Interviewer: The target is a DUF3168 domain-containing protein, or possibly one domain of it: MIDVESQIYTPIAVALRETFPGIDVSGEYVKAPSAFPHVSIVEQDNYPTLEHLSTSDKEQFATLMYEVNVYSNKSTSKKSQCRNIMKVIDDLMYQRNFTRISLSPIPNLENASIYRLVARYRAETDGTNLYRR

The starting minibinder is: NLSVLSPSEKRRLIILISMILADLLYDEEQEQQAAAAGANGGDAGAEDAEKDRRERRQTIAQLQRRLIRFLKEMAQ

A model of the two together, with the target as the first chain:
Amino acid sequence: MIDVESQIYTPIAVALRETFPGIDVSGEYVKAPSAFPHVSIVEQDNYPTLEHLSTSDKEQFATLMYEVNVYSNKSTSKKSQCRNIMKVIDDLMYQRNFTRISLSPIPNLENASIYRLVARYRAETDGTNLYRR
Amino acid sequence: NLSVLSPSEKRRLIILISMILADLLYDEEQEQQAAAAGANGGDAGAEDAEKDRRERRQTIAQLQRRLIRFLKEMAQ
Repeated sequence: MIDVESQIYTPIAVALRETFPGIDVSGEYVKAPSAFPHVSIVEQDNYPTLEHLSTSDKEQFATLMYEVNVYSNKSTSKKSQCRNIMKVIDDLMYQRNFTRISLSPIPNLENASIYRLVARYRAETDGTNLYRR
Repeated sequence: NLSVLSPSEKRRLIILISMILADLLYDEEQEQQAAAAGANGGDAGAEDAEKDRRERRQTIAQLQRRLIRFLKEMAQ
């Protein structure tokens, strides 16, 4: 298994905390965040890239899928807050050669005052570098 | 500490902060113009709207300070 999580999570978390003081950022999914705004940045999948699979038992390339969640509980500007936070994340993921697969709001049926924006990203890695695929 | 970001990433972040700040300042100006024009109807969410305006002003101030700090750091 190729592991590059610290090259992805840490720079983004630092950028968010420096840009949005007080923002709550996690490398783990949190079902019901207690502090807002909240961001989770989670490696959703890490699997060997089949088109690069060698005849050895060791993988040389892996496909990474990241899921990013942004939550806001502002009364009149929660959508705008989530979009501004996501703009920063989206740029940093792009600079790391990720492709955005999806971006959509997800209704919070348990608490309608919370707005949730979810994005999914994909890239390929050899353990050192990230490649846009 | 932004040292974990490349110089290119730092420059792009400064641009993004500037764009976010410009959007917030535009929203603040639009609200001031609406108030000056007497466009206020009854607003059942007045307390919530006032809280959001206060938070927007705080965010504007914070981003201005962050932008100045980042620009000073790049000038060194």

Where do they meet?

Designer: The binder's opening loop and two helices lie along the target's helical stretches from Pro11 to Thr19 and Asn84 to Arg96, reaching its loops at Phe20–Pro21 and Lys74–Ser77. All structures and binding effects here are computed estimates, untested by experiment.

Interviewer: Take the binder mutations step by step. What about Leu5→Tyr + Gln62→Asn?

Designer: Leu5, in the opening loop, rests on the target's Pro11, and Gln62, in helix 2, on Pro21. Computed binding goes down. Tyr5 hydrogen-bonds to Ala15's backbone, but Asn62 only grazes the target and neighboring loop contacts disappear. Either mutation could be responsible.

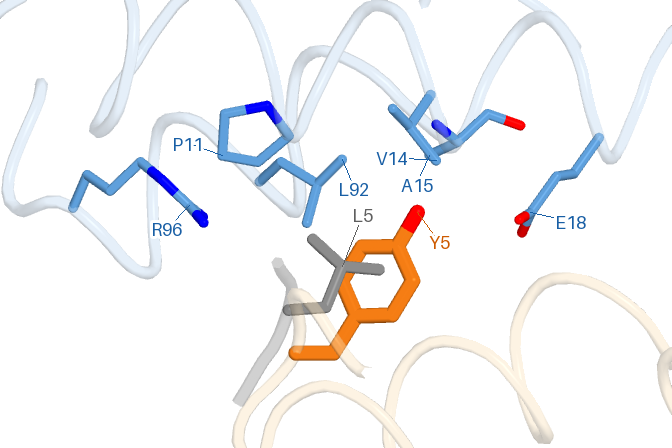
Leu5→Tyr near the target's Pro11 and Ala15, with the old side chain gray, the new one orange and target residues blue. Each close-up shows one of several predicted models, with close polar atoms joined by dashes; the text goes by what most predictions agree on, which may be fewer bonds.

Interviewer: And Glu9→Tyr, in helix 1?

Designer: Glu9 lies against the target's Leu92 and Gln95 and forms a salt bridge with Arg96. The predicted effect is negative. No reliable pose emerges, perhaps because tyrosine cannot pair charges with Arg96.

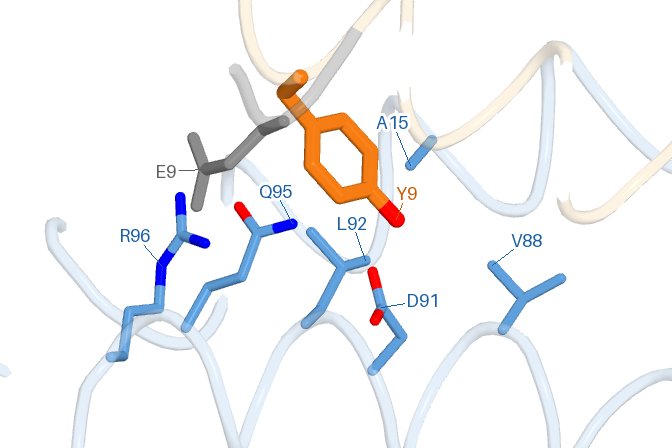
Glu9→Tyr near the target's Leu92, Gln95 and Arg96.

Interviewer: What does Arg66→Ser do?

Designer: Arg66, in helix 2, makes a salt bridge and a backbone hydrogen bond with the target's Glu18. Computed binding goes up, and this becomes the current lead. Ser66 hydrogen-bonds to the backbone of Glu18 and Thr19 and nestles against Thr19. A small polar residue probably fits this spot better.

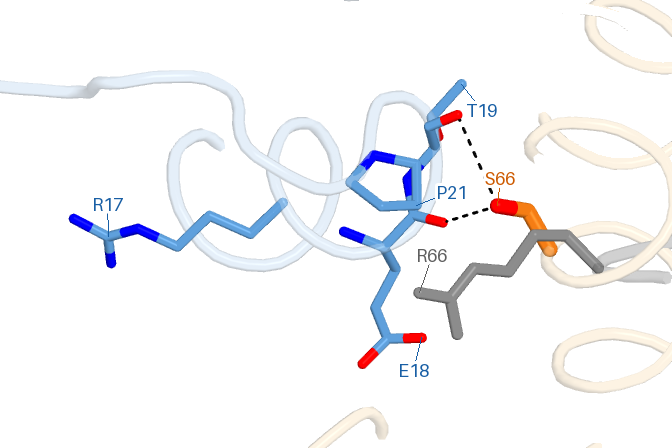
Arg66→Ser beside the target's Glu18 and Thr19.

Interviewer: Leu13→Phe?

Designer: Leu13, in helix 1, touches the target's Val88. Computed binding holds about level, so leucine stays. The ring also reaches Ala15, but nearby contacts are lost, possibly canceling any gain.

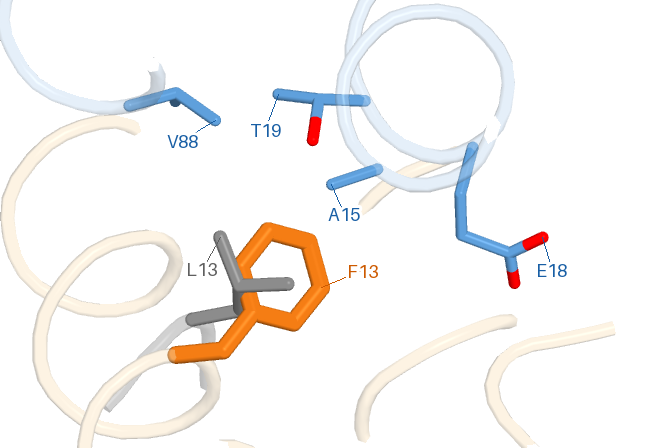
Leu13→Phe near the target's Ala15 and Val88.

Interviewer: How about Leu16→Pro?

Designer: Leu16 sits against the target's Asp91, and the mutation has a negative predicted effect. Pro16 keeps that contact, but the binder's Arg12 and Leu13 shift their packing. Proline lacks a backbone amide hydrogen and likely distorts helix 1.

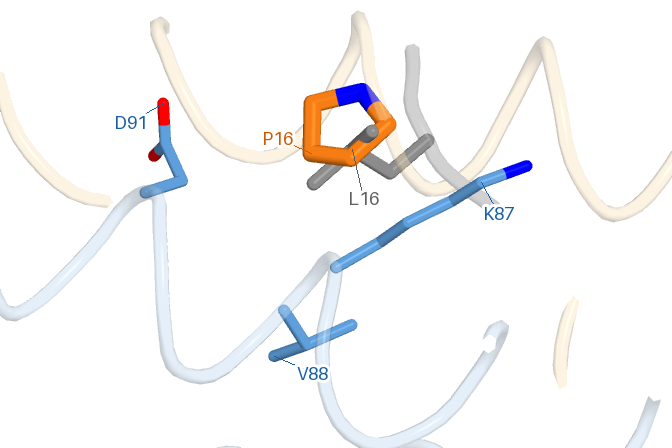
Leu16→Pro beside the target's Lys87, Val88 and Asp91.

Interviewer: Next door, Ile17→Tyr?

Designer: Ile17 leans on the target's Thr19. Down goes computed binding. Tyr17 adds a hydrogen bond to Thr19, yet the binder loses contacts with Ala15 and Val88, suggesting the ring disturbs its neighbors.

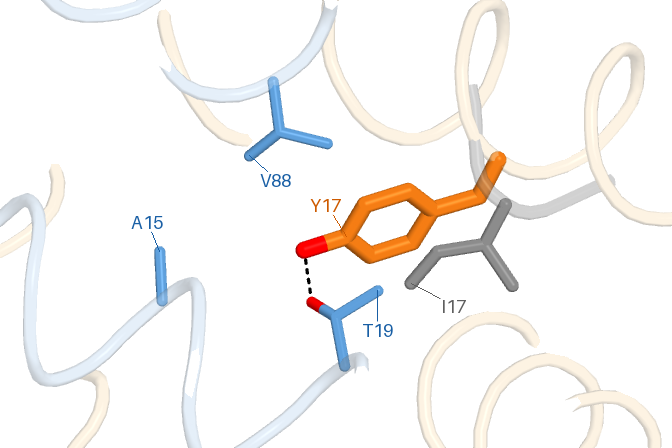
Ile17→Tyr near the target's Ala15, Thr19 and Val88.

Interviewer: And Ile20→Val?

Designer: The binder's Ile20, further along helix 1, meets the target's Asn84. The predicted effect is negative. Val20 touches both Asn84 and the target's Phe20, so its own contacts don't explain the drop.

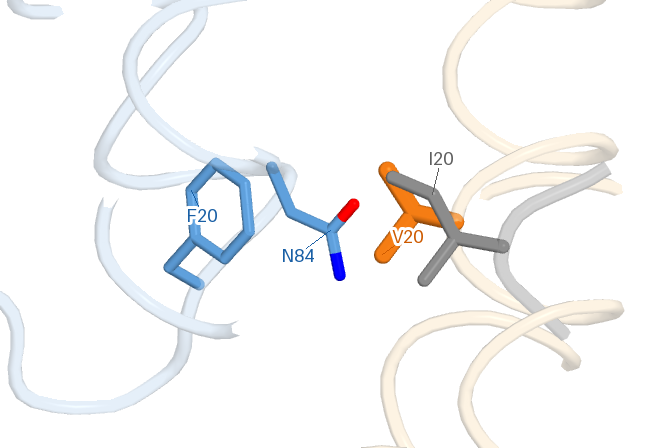
Ile20→Val beside the target's Phe20 and Asn84.

Interviewer: What happens with Ile17→Pro?

Designer: This again replaces the residue against the target's Thr19. Computed binding goes down sharply, with no dependable pose. Proline probably disrupts the helix.

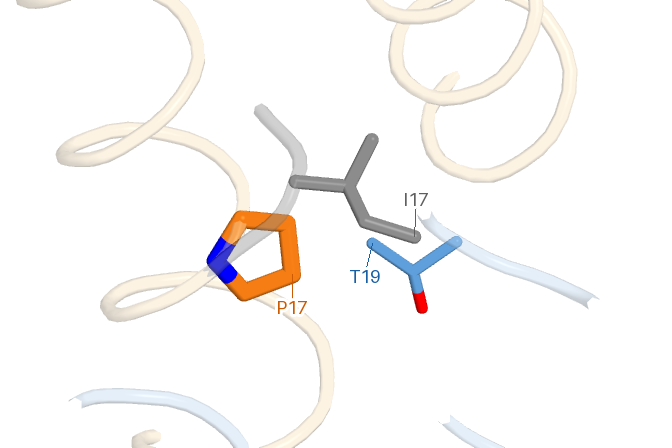
Ile17→Pro beside the target's Thr19.

Interviewer: Leu5→Trp?

Designer: In the current lead, Leu5 touches the target's Pro11 and Ala15. The predicted effect is neutral, and leucine remains. Trp5 adds Val14 and a hydrogen bond to Pro11's backbone, but contacts with Glu18, Thr19 and Val88 fall away elsewhere, apparently an even trade.

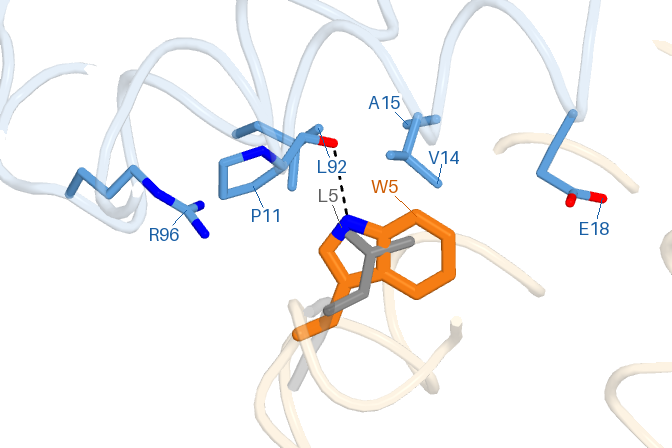
Leu5→Trp near the target's Pro11, Val14 and Ala15.

Interviewer: In helix 2, Asp52→Glu?

Designer: Asp52 touches and hydrogen-bonds to the target's Thr76. The predicted effect is positive, so Glu52 joins Ser66 in the current lead. It lies against Lys74 and hydrogen-bonds to Ser75, Thr76 and Ser77, while the binder's Glu55 gains a salt bridge with Lys74. The extra methylene likely brings the carboxylate within better reach of this hydroxyl-rich loop.

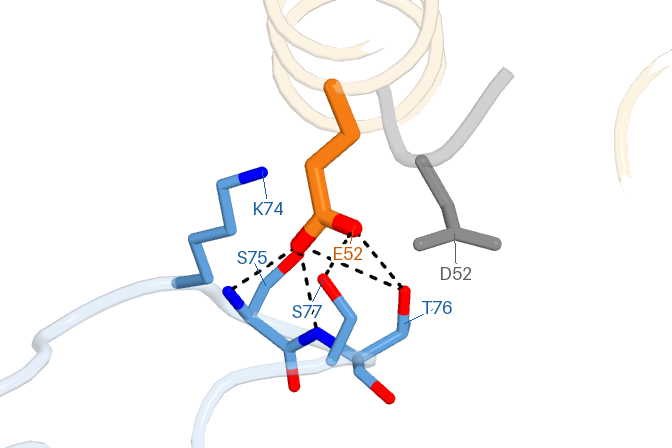
Asp52→Glu at the target's Lys74–Ser77 loop.

Interviewer: What about Leu2→Val + Glu9→Ser?

Designer: Leu2, in the opening loop, rests on the target's Glu18, while Glu9 engages Leu92, Gln95 and Arg96. The predicted effect is strongly negative. The pose moves, Val2 finds no stable partner, and Ser9 only hydrogen-bonds to Gln95. Losing the Arg96 salt bridge may matter, but the mutations can't be separated.

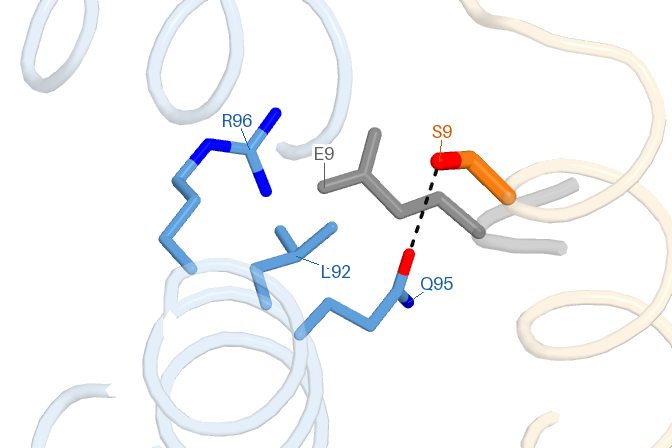
Glu9→Ser near the target's Leu92, Gln95 and Arg96.

Interviewer: And Glu9→Asp + Glu55→Asp?

Designer: These glutamates form salt bridges with the target's Arg96 and Lys74, respectively. Computed binding hardly moves, and neither is kept. Asp9 retains its bridge but leaves Leu92 and Gln95, while Asp55 trades its bridge for hydrogen bonds to Thr76 and Ser77. Shorter acids seem tolerable here.

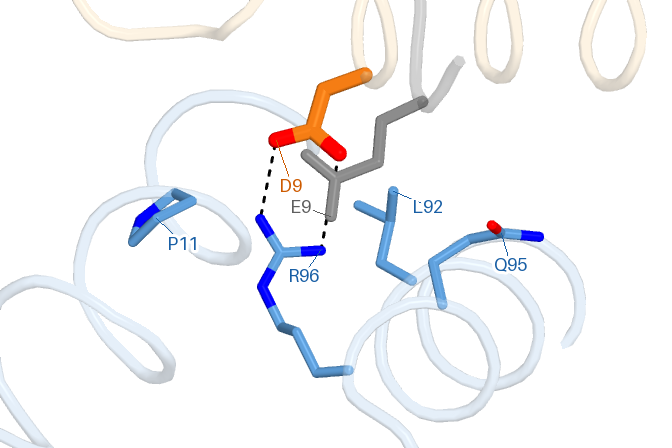
Glu9→Asp near the target's Gln95 and Arg96.

Interviewer: Glu55→Asp + Met74→Leu?

Designer: Glu55 pairs with the target's Lys74, whereas the binder's Met74, late in helix 2, has no lasting target contact. Computed binding goes far down, and no credible pose appears. Asp55 is tolerated in the previous step, which casts suspicion on Leu74 or the combination, though the contacts offer no explanation.

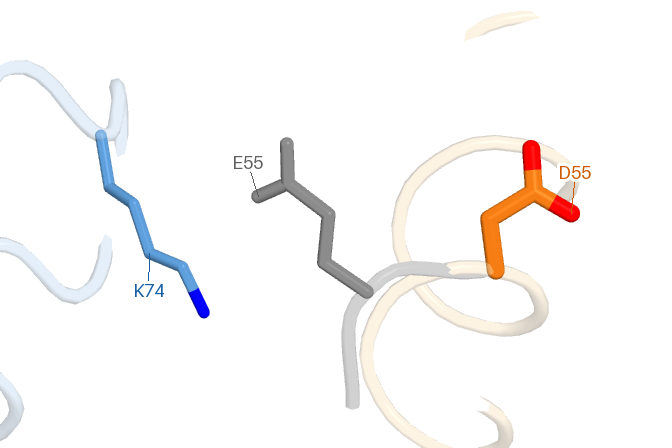
Glu55→Asp near the target's Lys74, with the variant laid onto the earlier design's pose.

Interviewer: How does Leu16→Val + Phe70→Lys fare?

Designer: Leu16 contacts the target's Asp91, and Phe70, in helix 2, lies over Glu18. The predicted effect is heavily negative, leaving the pose uncertain. Valine favors helices less and lysine removes an aromatic surface, so either could contribute.

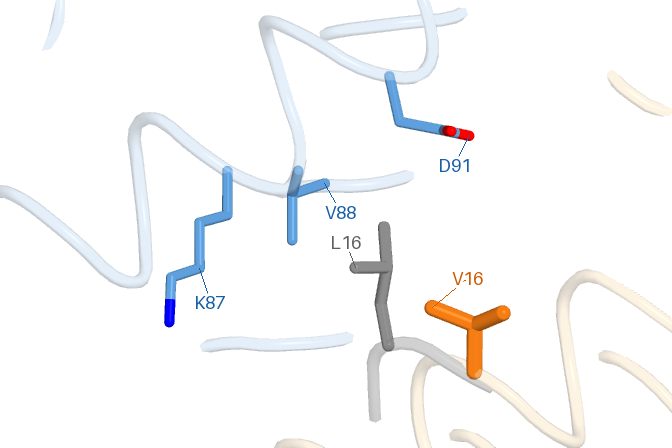
Leu16→Val near the target's Lys87, Val88 and Asp91, with the variant laid onto the earlier design's pose.

Interviewer: Ser66→Tyr?

Designer: Ser66 now sits against the target's Glu18, hydrogen-bonding to its backbone and side chain. Computed binding goes down steeply. Tyr66 holds no consistent contact, and distant contacts also break. The ring is probably too bulky for this close approach.

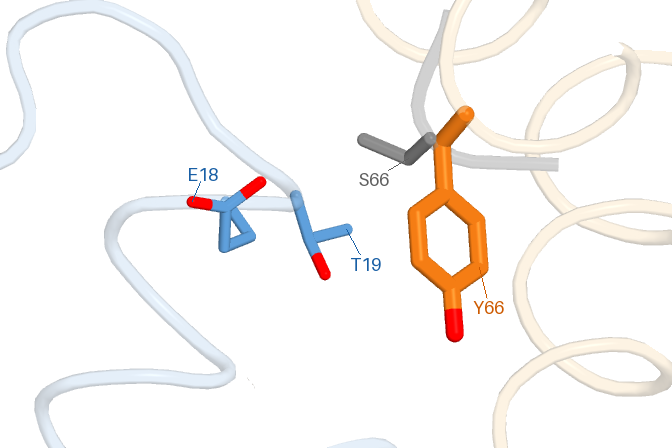
Ser66→Tyr beside the target's Glu18 and Thr19.

Interviewer: What about Glu9→Asp + Ile17→Thr?

Designer: Glu9 engages the target's Leu92, Gln95 and Arg96, and Ile17 originally touches Thr19. Computed binding goes up, and both mutations enter the current lead. Asp9 keeps the Arg96 bridge, Thr17 just brushes Thr19, and the pose shifts, bringing the binder's Leu5 onto Val14 and Leu13 onto Ala15. Smaller side chains may let it settle better, but neither mutation alone can claim the credit.

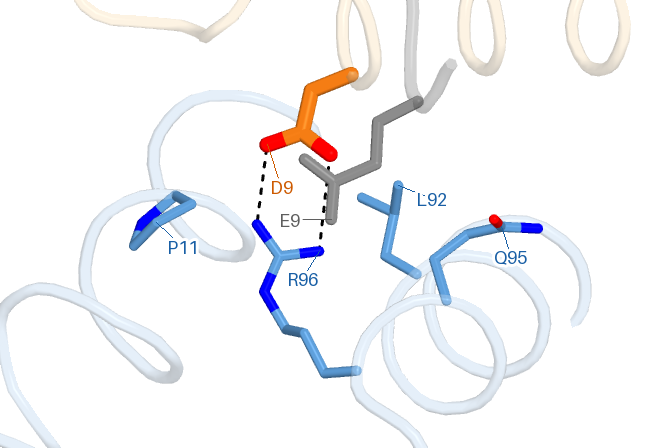
Glu9→Asp near the target's Leu92, Gln95 and Arg96.

Interviewer: And Glu55→Asp by itself?

Designer: Glu55 now lies against the target's Lys74 and hydrogen-bonds to Ser75, Thr76 and Ser77. Computed binding is essentially unchanged, so glutamate stays. Asp55 still bonds to Thr76 and Ser77, which seems sufficient.

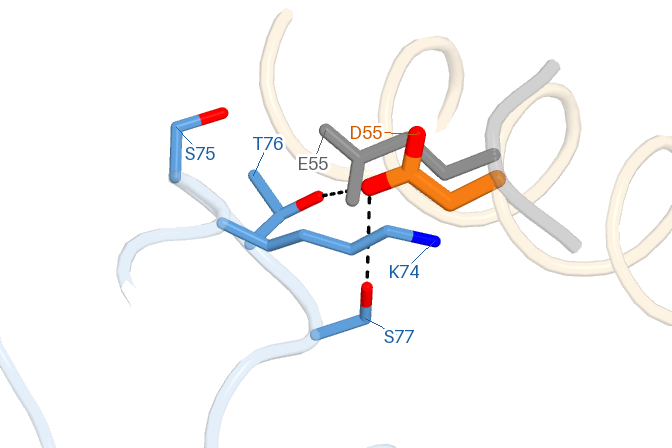
Glu55→Asp at the target's Lys74–Ser77 loop.

Interviewer: Arg12→Val?

Designer: Arg12, in helix 1, forms a salt bridge with the target's Asp91 and touches Gln95. The predicted effect is negative. Val12 meets Leu92 and Gln95, but the Asp91 bridge goes, as does the one from the binder's Asp23 to Lys87. Nonpolar contact apparently cannot replace those charge pairs.

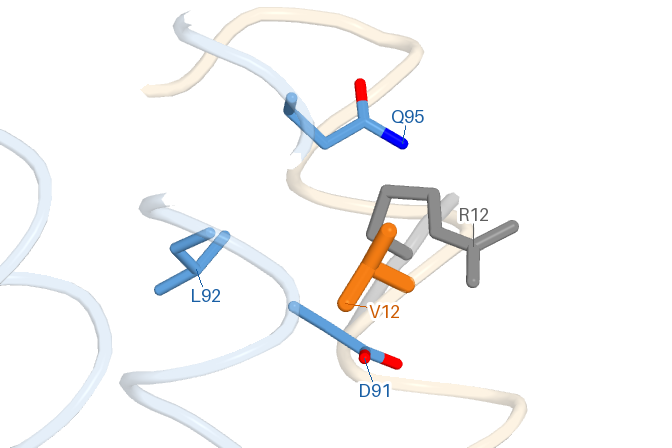
Arg12→Val near the target's Asp91, Leu92 and Gln95.

Interviewer: And Leu16→Val + Glu55→Asp?

Designer: Leu16 covers the target's Val88 and Asp91, and Glu55 holds the Lys74–Ser77 loop. The predicted effect is negligible, and the current lead stands. Val16 keeps both partners and adds Lys87, while Asp55 bonds to Thr76 and Ser77. Valine's acceptance here points toward Lys70 in the earlier pairing, although the surrounding design differs.

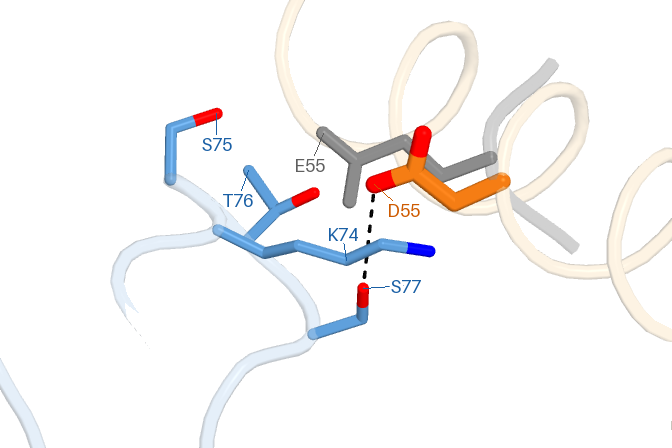
Glu55→Asp beside the target's Thr76 and Ser77.

Interviewer: Which design comes out best overall?

Designer: The one carrying Glu9→Asp + Ile17→Thr + Asp52→Glu + Arg66→Ser. Its computed binding is far above the starting design's, and its interface is confidently modeled: NLSVLSPSDKRRLIILTSMILADLLYDEEQEQQAAAAGANGGDAGAEDAEKERRERRQTIAQLQRSLIRFLKEMAQ

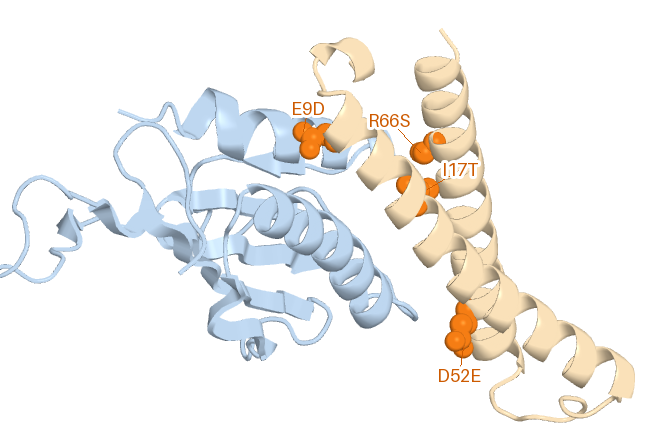
The final complex, with the target pale blue, the binder pale orange and side chains that differ from the start as orange spheres.

Interviewer: What does this target want from a binder?

Designer: The predictions favor complementary charges along helix 1: an acid at binder position 9 for the target's Arg96, and arginine at 12 for Asp91. Asp23 also pairs with Lys87, though it is never varied. Nonpolar residues at 5, 13, 16 and 20 cover the target's Pro11, Val14, Ala15, Val88 and Asn84, with no predicted gain from larger rings at 5 or 13. Threonine suits 17, at least alongside Asp9.

On helix 2, they favor small, polar serine at 66 against the target's Glu18 and Thr19, flanked by Arg69 and Phe70. The target's Lys74–Ser77 loop suits glutamate at 52 and either acid at 55, with Glu55 supplying the hydrogen bonds in the final model.

The predictions argue against proline within helix 1, tyrosine at 9, 17 or 66, shortening Ile20 to valine, and giving up the charges at 9 and 12.